The target is a tetratricopeptide repeat family protein from a hydrothermal vent metagenome, possibly a single domain of it.

Target sequence: MMRAADGGHSAAQNNIGLSYLHGLGTEKDDKKAFEWFDKSANQGFSYAQSELGMLYYDGKGIDKDIKLAKNWWLTAAMQEDEYAQFNLASLMLEQDDIKQAYYWFNRAMQNKHPDAEAALKLLKENYVE

Starting nanobody, numbered sequentially along the chain: QVQLVETGGGLVQPGGSLRLSCTASGFTFNQNIATWYRQAPGKQRELVAVIIYLAGKTNYTDSVRGRFTISRDNTKNMVYLQMNSLKPEDTAVYYCNVNGTNSWGQGTQVTVSS

Structure prediction before any mutation:
């Protein structure tokens, strides 16, 4: 697994990133998690792109950068990653872009994100009266 | 496996305050909605408050609006319920939950009594 990850296997790289992020079989290390997700995301693996977006958003293992978080989530969302779509929608909502929040929550719901329907209901109750 | 743990309940006099906490193992809240529910004796479980974790956007059932505040701590993967101006009708077991987990913790008992 580690040699395959060093050789560029994106799913293996993502799994190593998750291990460092959550301390699975290792101590938690946000910087190492970032490094492994970065390798995987740059190969186009949407799950890693979604995780990388979250690390930039939170400033975990890398300086906080909302613009890069948005760009990585958009990249993954265009690959129909429902968690990236949900996160992108949430960011749009945080930035008061209600129309884009609706759009991306709907895309996430179509891709069966477990919380997308509830998020849309919350928006309708607070913003479309 | 996702495990949710609620803490912070207790006995308090009317008008008092409590802060409930919810922690999770096996996932992080940051891509989800978190919800507080409560169940009073002889009643069905009812929604109390919701938060879109990342955005920080919230909603409340009418009976608690203005008295309860749901919040989160991104750095600690925690969700809170601040309960102020507590009333006897707030007496219940309080649960946190995340859609898609289909798991419930033990809850935390809140009792408001003179």

Nothing here has been measured: all structures and effects on binding are computed predictions.

The first round makes N30→H in the binder's CDR1 and G100→N in CDR3. The starting design, the initial baseline, has no reliably modelled position on the target, so its contacts are unknown. When you put N30→H + G100→N into the binder, predicted affinity holds, and the baseline stays. A defined interface does appear: H30 hydrogen-bonds to target E51 and lies against M54, while N100 hydrogen-bonds to target P114 and D115.

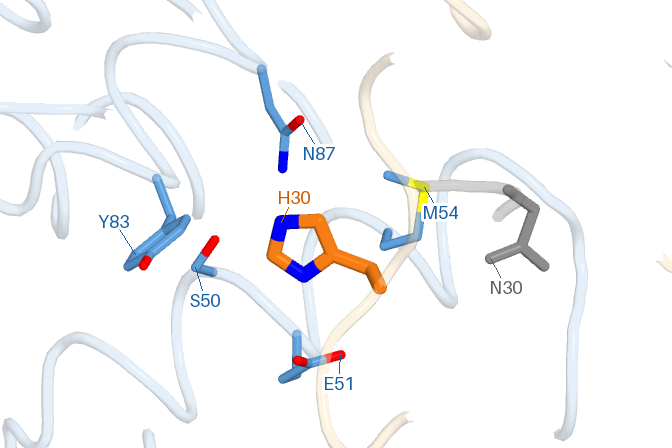
N30→H near target E51 and M54, with the old binder overlaid on the new pose (old side chain gray, new orange, target residues blue). Only one of the repeated predictions is pictured each time, with dashes for its possible hydrogen bonds; only those that persist from model to model count as bonds in the text.

Next, I33→K + V50→I + N99→F alters all three loops, at positions with no known partners. The predicted binding outcome, compared with the baseline, is a loss. The variant cannot be placed reliably either, so contacts offer no explanation.

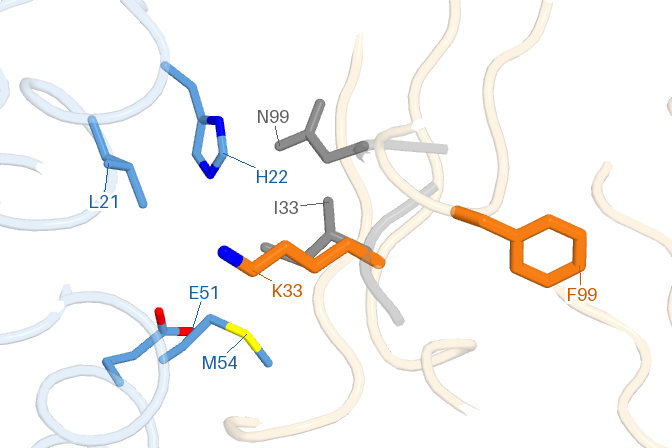
I33→K and N99→F with target L21, H22, E51 and M54, the old binder overlaid on the new pose.

Q31→L + I33→Y makes CDR1 greasier and bulkier, again without known starting contacts. After these mutations, the binder is expected to hold the target more loosely than the baseline does. Its placement remains uncertain.

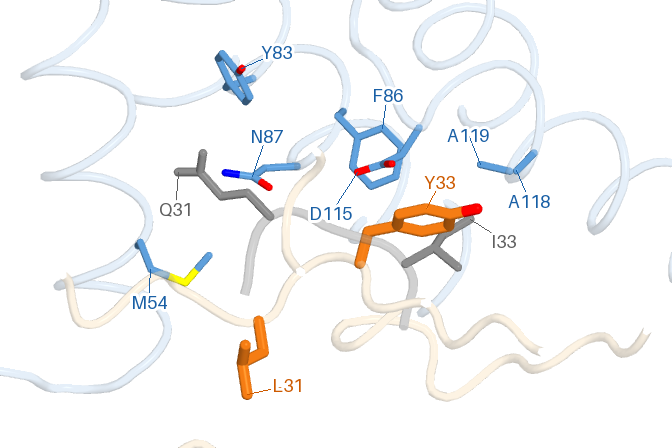
Q31→L and I33→Y with target residues including M54, F86 and D115.

L54→F + N99→K brings an aromatic ring to CDR2 and a positive charge to CDR3. When you put the pair into the binder, predicted affinity falls. No dependable interface emerges to show why.

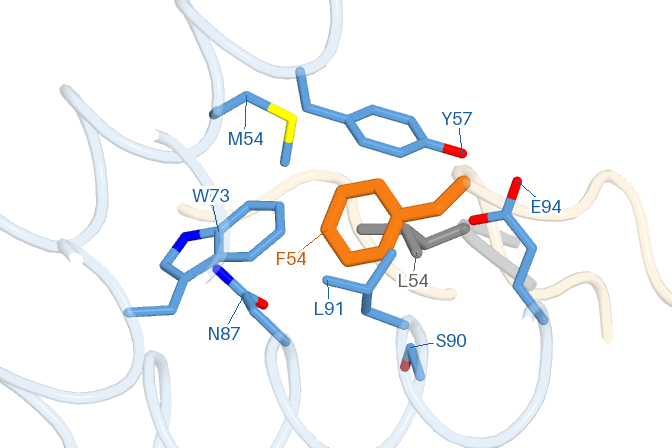
L54→F with target residues including Y57, W73 and L91.

N32→D + N99→D turns neutral amides in CDR1 and CDR3 into acids of similar shape. The computed outcome against the baseline is a loss. The added charge may be unwelcome, but no trustworthy structure supports that reading.

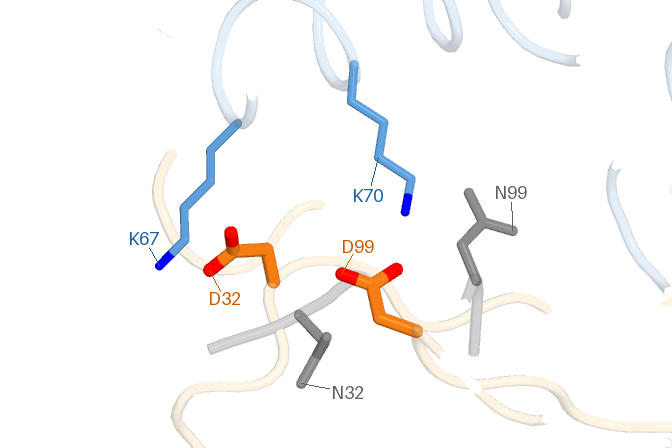
N32→D and N99→D with target K67 and K70, the old binder overlaid on the new pose.

Q31→F + L54→Y places aromatic rings in CDR1 and CDR2. After this change, the modelled grip is looser than the baseline's, and where the binder sits is still unresolved.

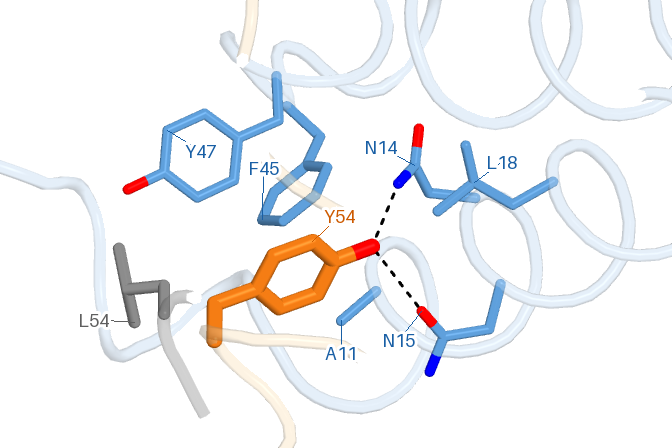
L54→Y with target residues including L18, F45 and Y47, the old binder overlaid on the new pose.

I33→Y + V50→L + A55→L enlarges side chains in CDR1 and CDR2. When you put these into the binder, affinity is predicted to fall. The extra hydrophobic surface yields no settled interface, and the starting design remains the baseline.

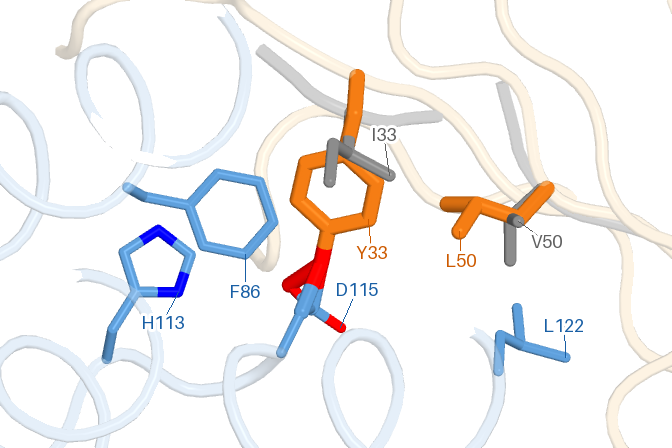
I33→Y and V50→L with target F86, H113, D115 and L122, the old binder overlaid on the new pose.

N30→H + K57→R revisits the CDR1 histidine alongside a different basic residue in CDR2, neither old residue having known contacts. The predicted outcome is a gain, and this design becomes the baseline. H30 rests against target E51. R57 forms a salt bridge with target D96, hydrogen-bonds to Y127 and the backbone of L93, and lies along L93. Arginine's guanidinium group can serve several acceptors at once, which plausibly suits this site, although neither mutation is tested alone.

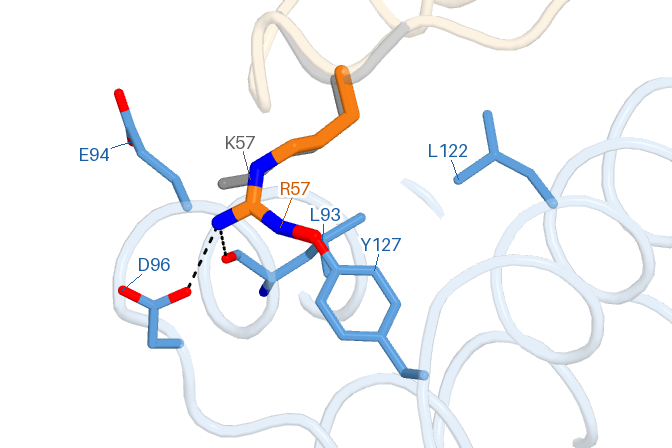
K57→R with target L93, E94, D96, L122 and Y127.

Y53→F + L54→E acts on CDR2, where Y53 hydrogen-bonds to target D58 and L54 nestles among target Y57, W73, N87 and S90. After these mutations, the binder is predicted to hold on far more loosely than the baseline, and it loses its defined position. Phenylalanine lacks the bonding hydroxyl, and glutamate would bring a charge into a partly aromatic pocket; either could be costly.

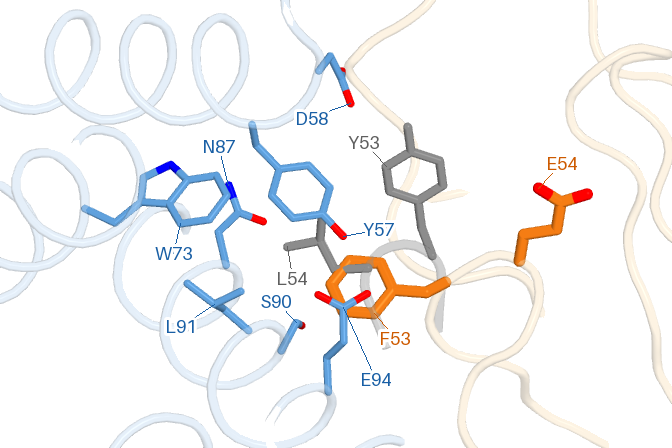
Y53→F and L54→E with target residues including Y57, D58 and W73.

In I33→L + R57→K, the binder's I33 starts against target D115, and R57 holds its network around target L93, D96 and Y127. When you put both mutations in, predicted affinity holds, so the baseline is kept. L33 still meets D115, and K57 retains the L93 contact and the Y127 bond but loses the salt bridge and backbone bond. Binder N32 gains a hydrogen bond to target H113, which may compensate; arginine is apparently not indispensable.

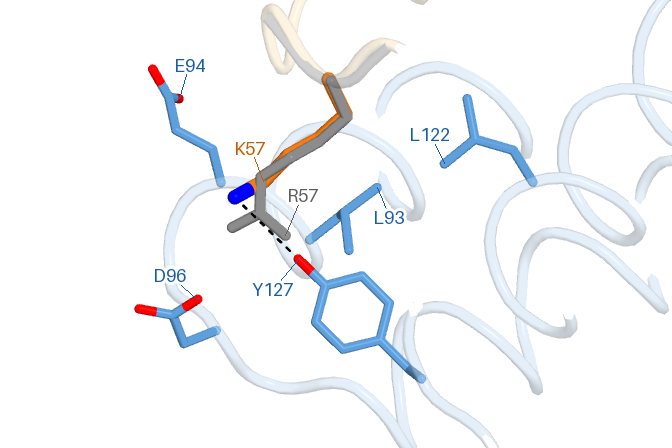
R57→K with target L93, E94, D96, L122 and Y127.

T28→I + F29→H + R57→K combines the same reversion with CDR1 changes. Binder T28 bonds through its backbone to target H22, while F29 has no consistent partner. The computed outcome relative to the baseline is a loss. I28 only grazes target L18, H22 and E51, H29 meets target Y47 and Y83, and K57 again lacks the salt bridge. The new contacts, including binder I33 against target F86, seem not to repay the lost polar bonds.

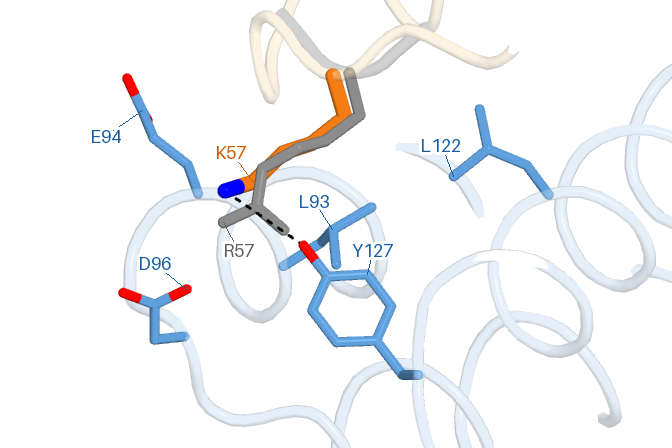
R57→K with target residues including L93, D96 and Y127.

N32→I + L54→I changes a CDR1 residue that touches target F86 and hydrogen-bonds to N87, together with the leucine beside target Y57 and W73. After these mutations, the expected hold is far looser than the baseline's, and no reliable placement survives. Isoleucine cannot make asparagine's side-chain hydrogen bonds, and its branch near the backbone may fit the leucine's pocket poorly.

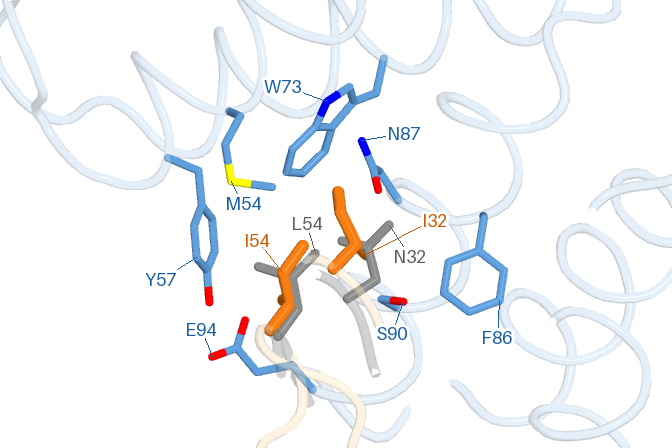
N32→I and L54→I with target residues including W73, F86 and N87.

I33→L + V50→I makes conservative changes where binder I33 meets target D115 and V50 just brushes target L122. When you put them into the binder, predicted affinity falls. Yet L33 adds target F86, and I50 sits more fully against L122, so the contacts do not explain the decline.

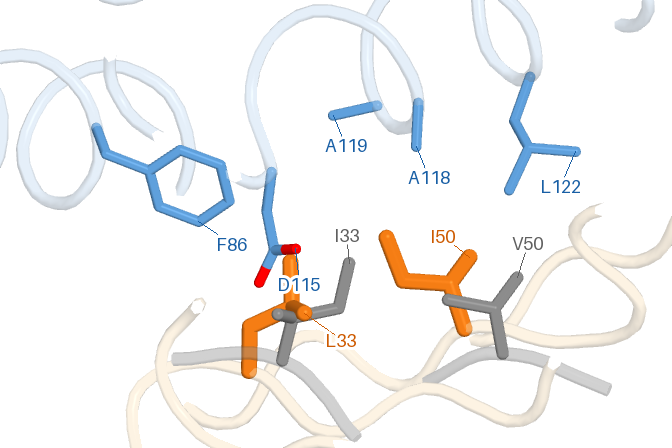
I33→L and V50→I with target residues including F86, D115 and L122.

F29→L + L54→R + N99→S replaces the binder's unengaged F29, its pocket-filling L54, and N99, which skims target P114 and D115. The predicted outcome against the baseline is a large loss, with no dependable interface left. Arginine may be too long and too charged for the pocket. Every replacement of L54 has accompanied a predicted loss, though always alongside other mutations.

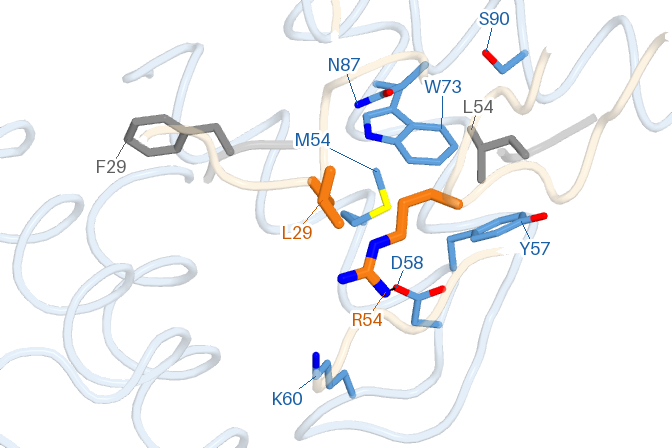
F29→L and L54→R with target residues including M54, Y57 and W73.

F29→H + I33→L + G100→N starts with binder F29 unengaged, I33 against target D115, and the G100 backbone bonded to D115. After these mutations, the binder is predicted to hold on more tightly, and they are carried forward. N100 keeps the backbone bond and adds hydrogen bonds to D115 and the backbone of target P114. H29 finds no regular partner, L33 stays against D115, and R57 gains a bond to the backbone of target E94. The added polar bonds are a likely reason, although G100→N was also part of the neutral first round.

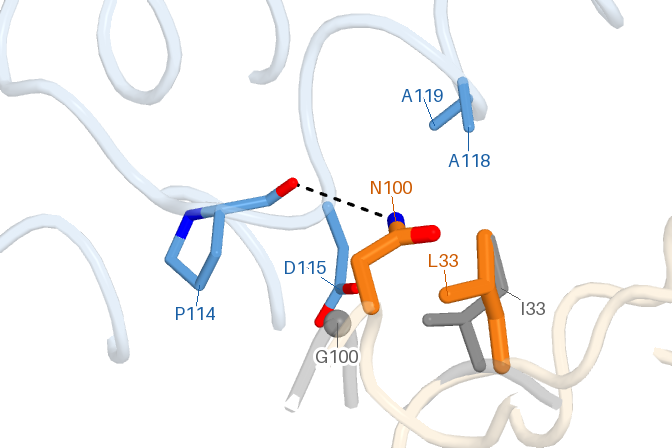
I33→L and G100→N with target P114, D115, A118 and A119.

T28→I + Y53→I removes a threonine whose backbone bonds to target H22 and a tyrosine that, in this baseline, has no lasting target contact. When you put them into the binder, predicted affinity rises, giving a new baseline. I28 only grazes H22 and I53 stays unengaged, but their neighbours gain: binder F27 meets target H22, H29 hydrogen-bonds to target E51, and I52 meets target F105. The benefit is probably indirect, through how the loops sit.

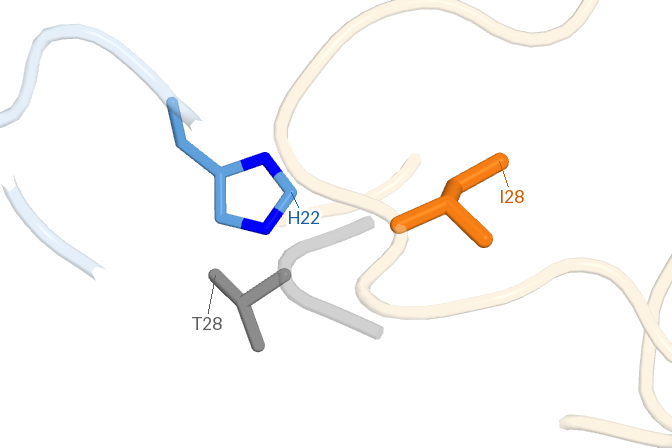
T28→I with target H22.

F27→S + R57→W + T58→E alters the binder's ring against target H22, the arginine bonded to target L93, E94, D96 and Y127, and a threonine lightly touching target L122 and N126. The computed outcome compared with the baseline is a large loss. S27 and E58 engage nothing consistently, and W57 keeps only contact with L93. Binder L54 also loses target L91, and N100 its bond to target D115. Removing anchors from both CDR1 and CDR2 probably unsettles the whole interface.

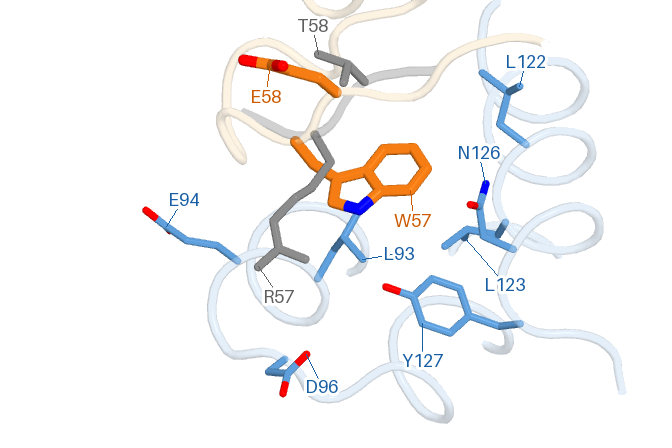
R57→W and T58→E with target residues including L93, D96, N126 and Y127.

H29→N + N100→S shrinks two polar binder residues: H29 touches target L18 and hydrogen-bonds to E51, while N100 bonds to target D115. After these mutations, the modelled hold is tighter than the baseline's, and both are kept. N29 bonds to target H22 as well as E51. S100 lies against target P114, bonds to its backbone, and engages D115 through both backbone and side chain, while binder L33 reaches target A118. Smaller polar groups may let the loops approach more closely.

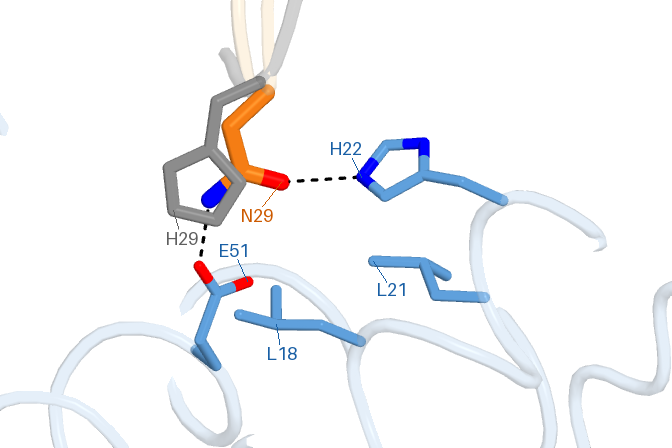
H29→N with target L18, L21, H22 and E51.

This design is the best overall, with a confidently modelled interface and far better predicted binding than the start. It carries T28→I + F29→N + N30→H + I33→L + Y53→I + K57→R + G100→S.

Final sequence: QVQLVETGGGLVQPGGSLRLSCTASGFINHQNLATWYRQAPGKQRELVAVIIILAGRTNYTDSVRGRFTISRDNTKNMVYLQMNSLKPEDTAVYYCNVNSTNSWGQGTQVTVSS

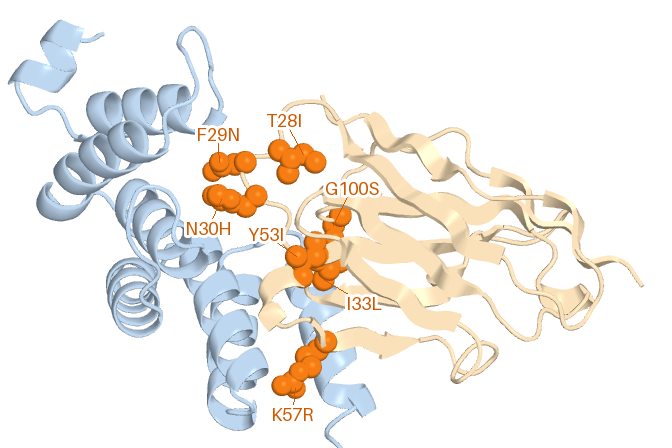
The final complex, with the target pale blue, the binder pale orange and side chains that differ from the start as orange spheres.

For this target, the predictions favor hydrophobic contacts flanked by polar anchors, though no mutation was tested alone. In CDR1, they favor binder F27 against target H22, hydrogen-bonding N29 and H30 at target E51, N32 beside target F86, and an aliphatic residue at 33 near target D115, A118 and A119. In CDR2, they favor binder I52 against target F105 and L122, L54 among target Y57, W73, S90 and L91, and A55 beside target L93 and E94. Binder position 57 suits a basic side chain, preferably arginine to reach target D96, while binder N59 bonds to target E125 and N126. In CDR3, a small polar residue at 100 suits target P114 and D115.

The predictions disfavor combinations that replace binder L54, N32, V50 or N99, put tyrosine or lysine at 33, or strip away the F27 ring and the charge at 57 together.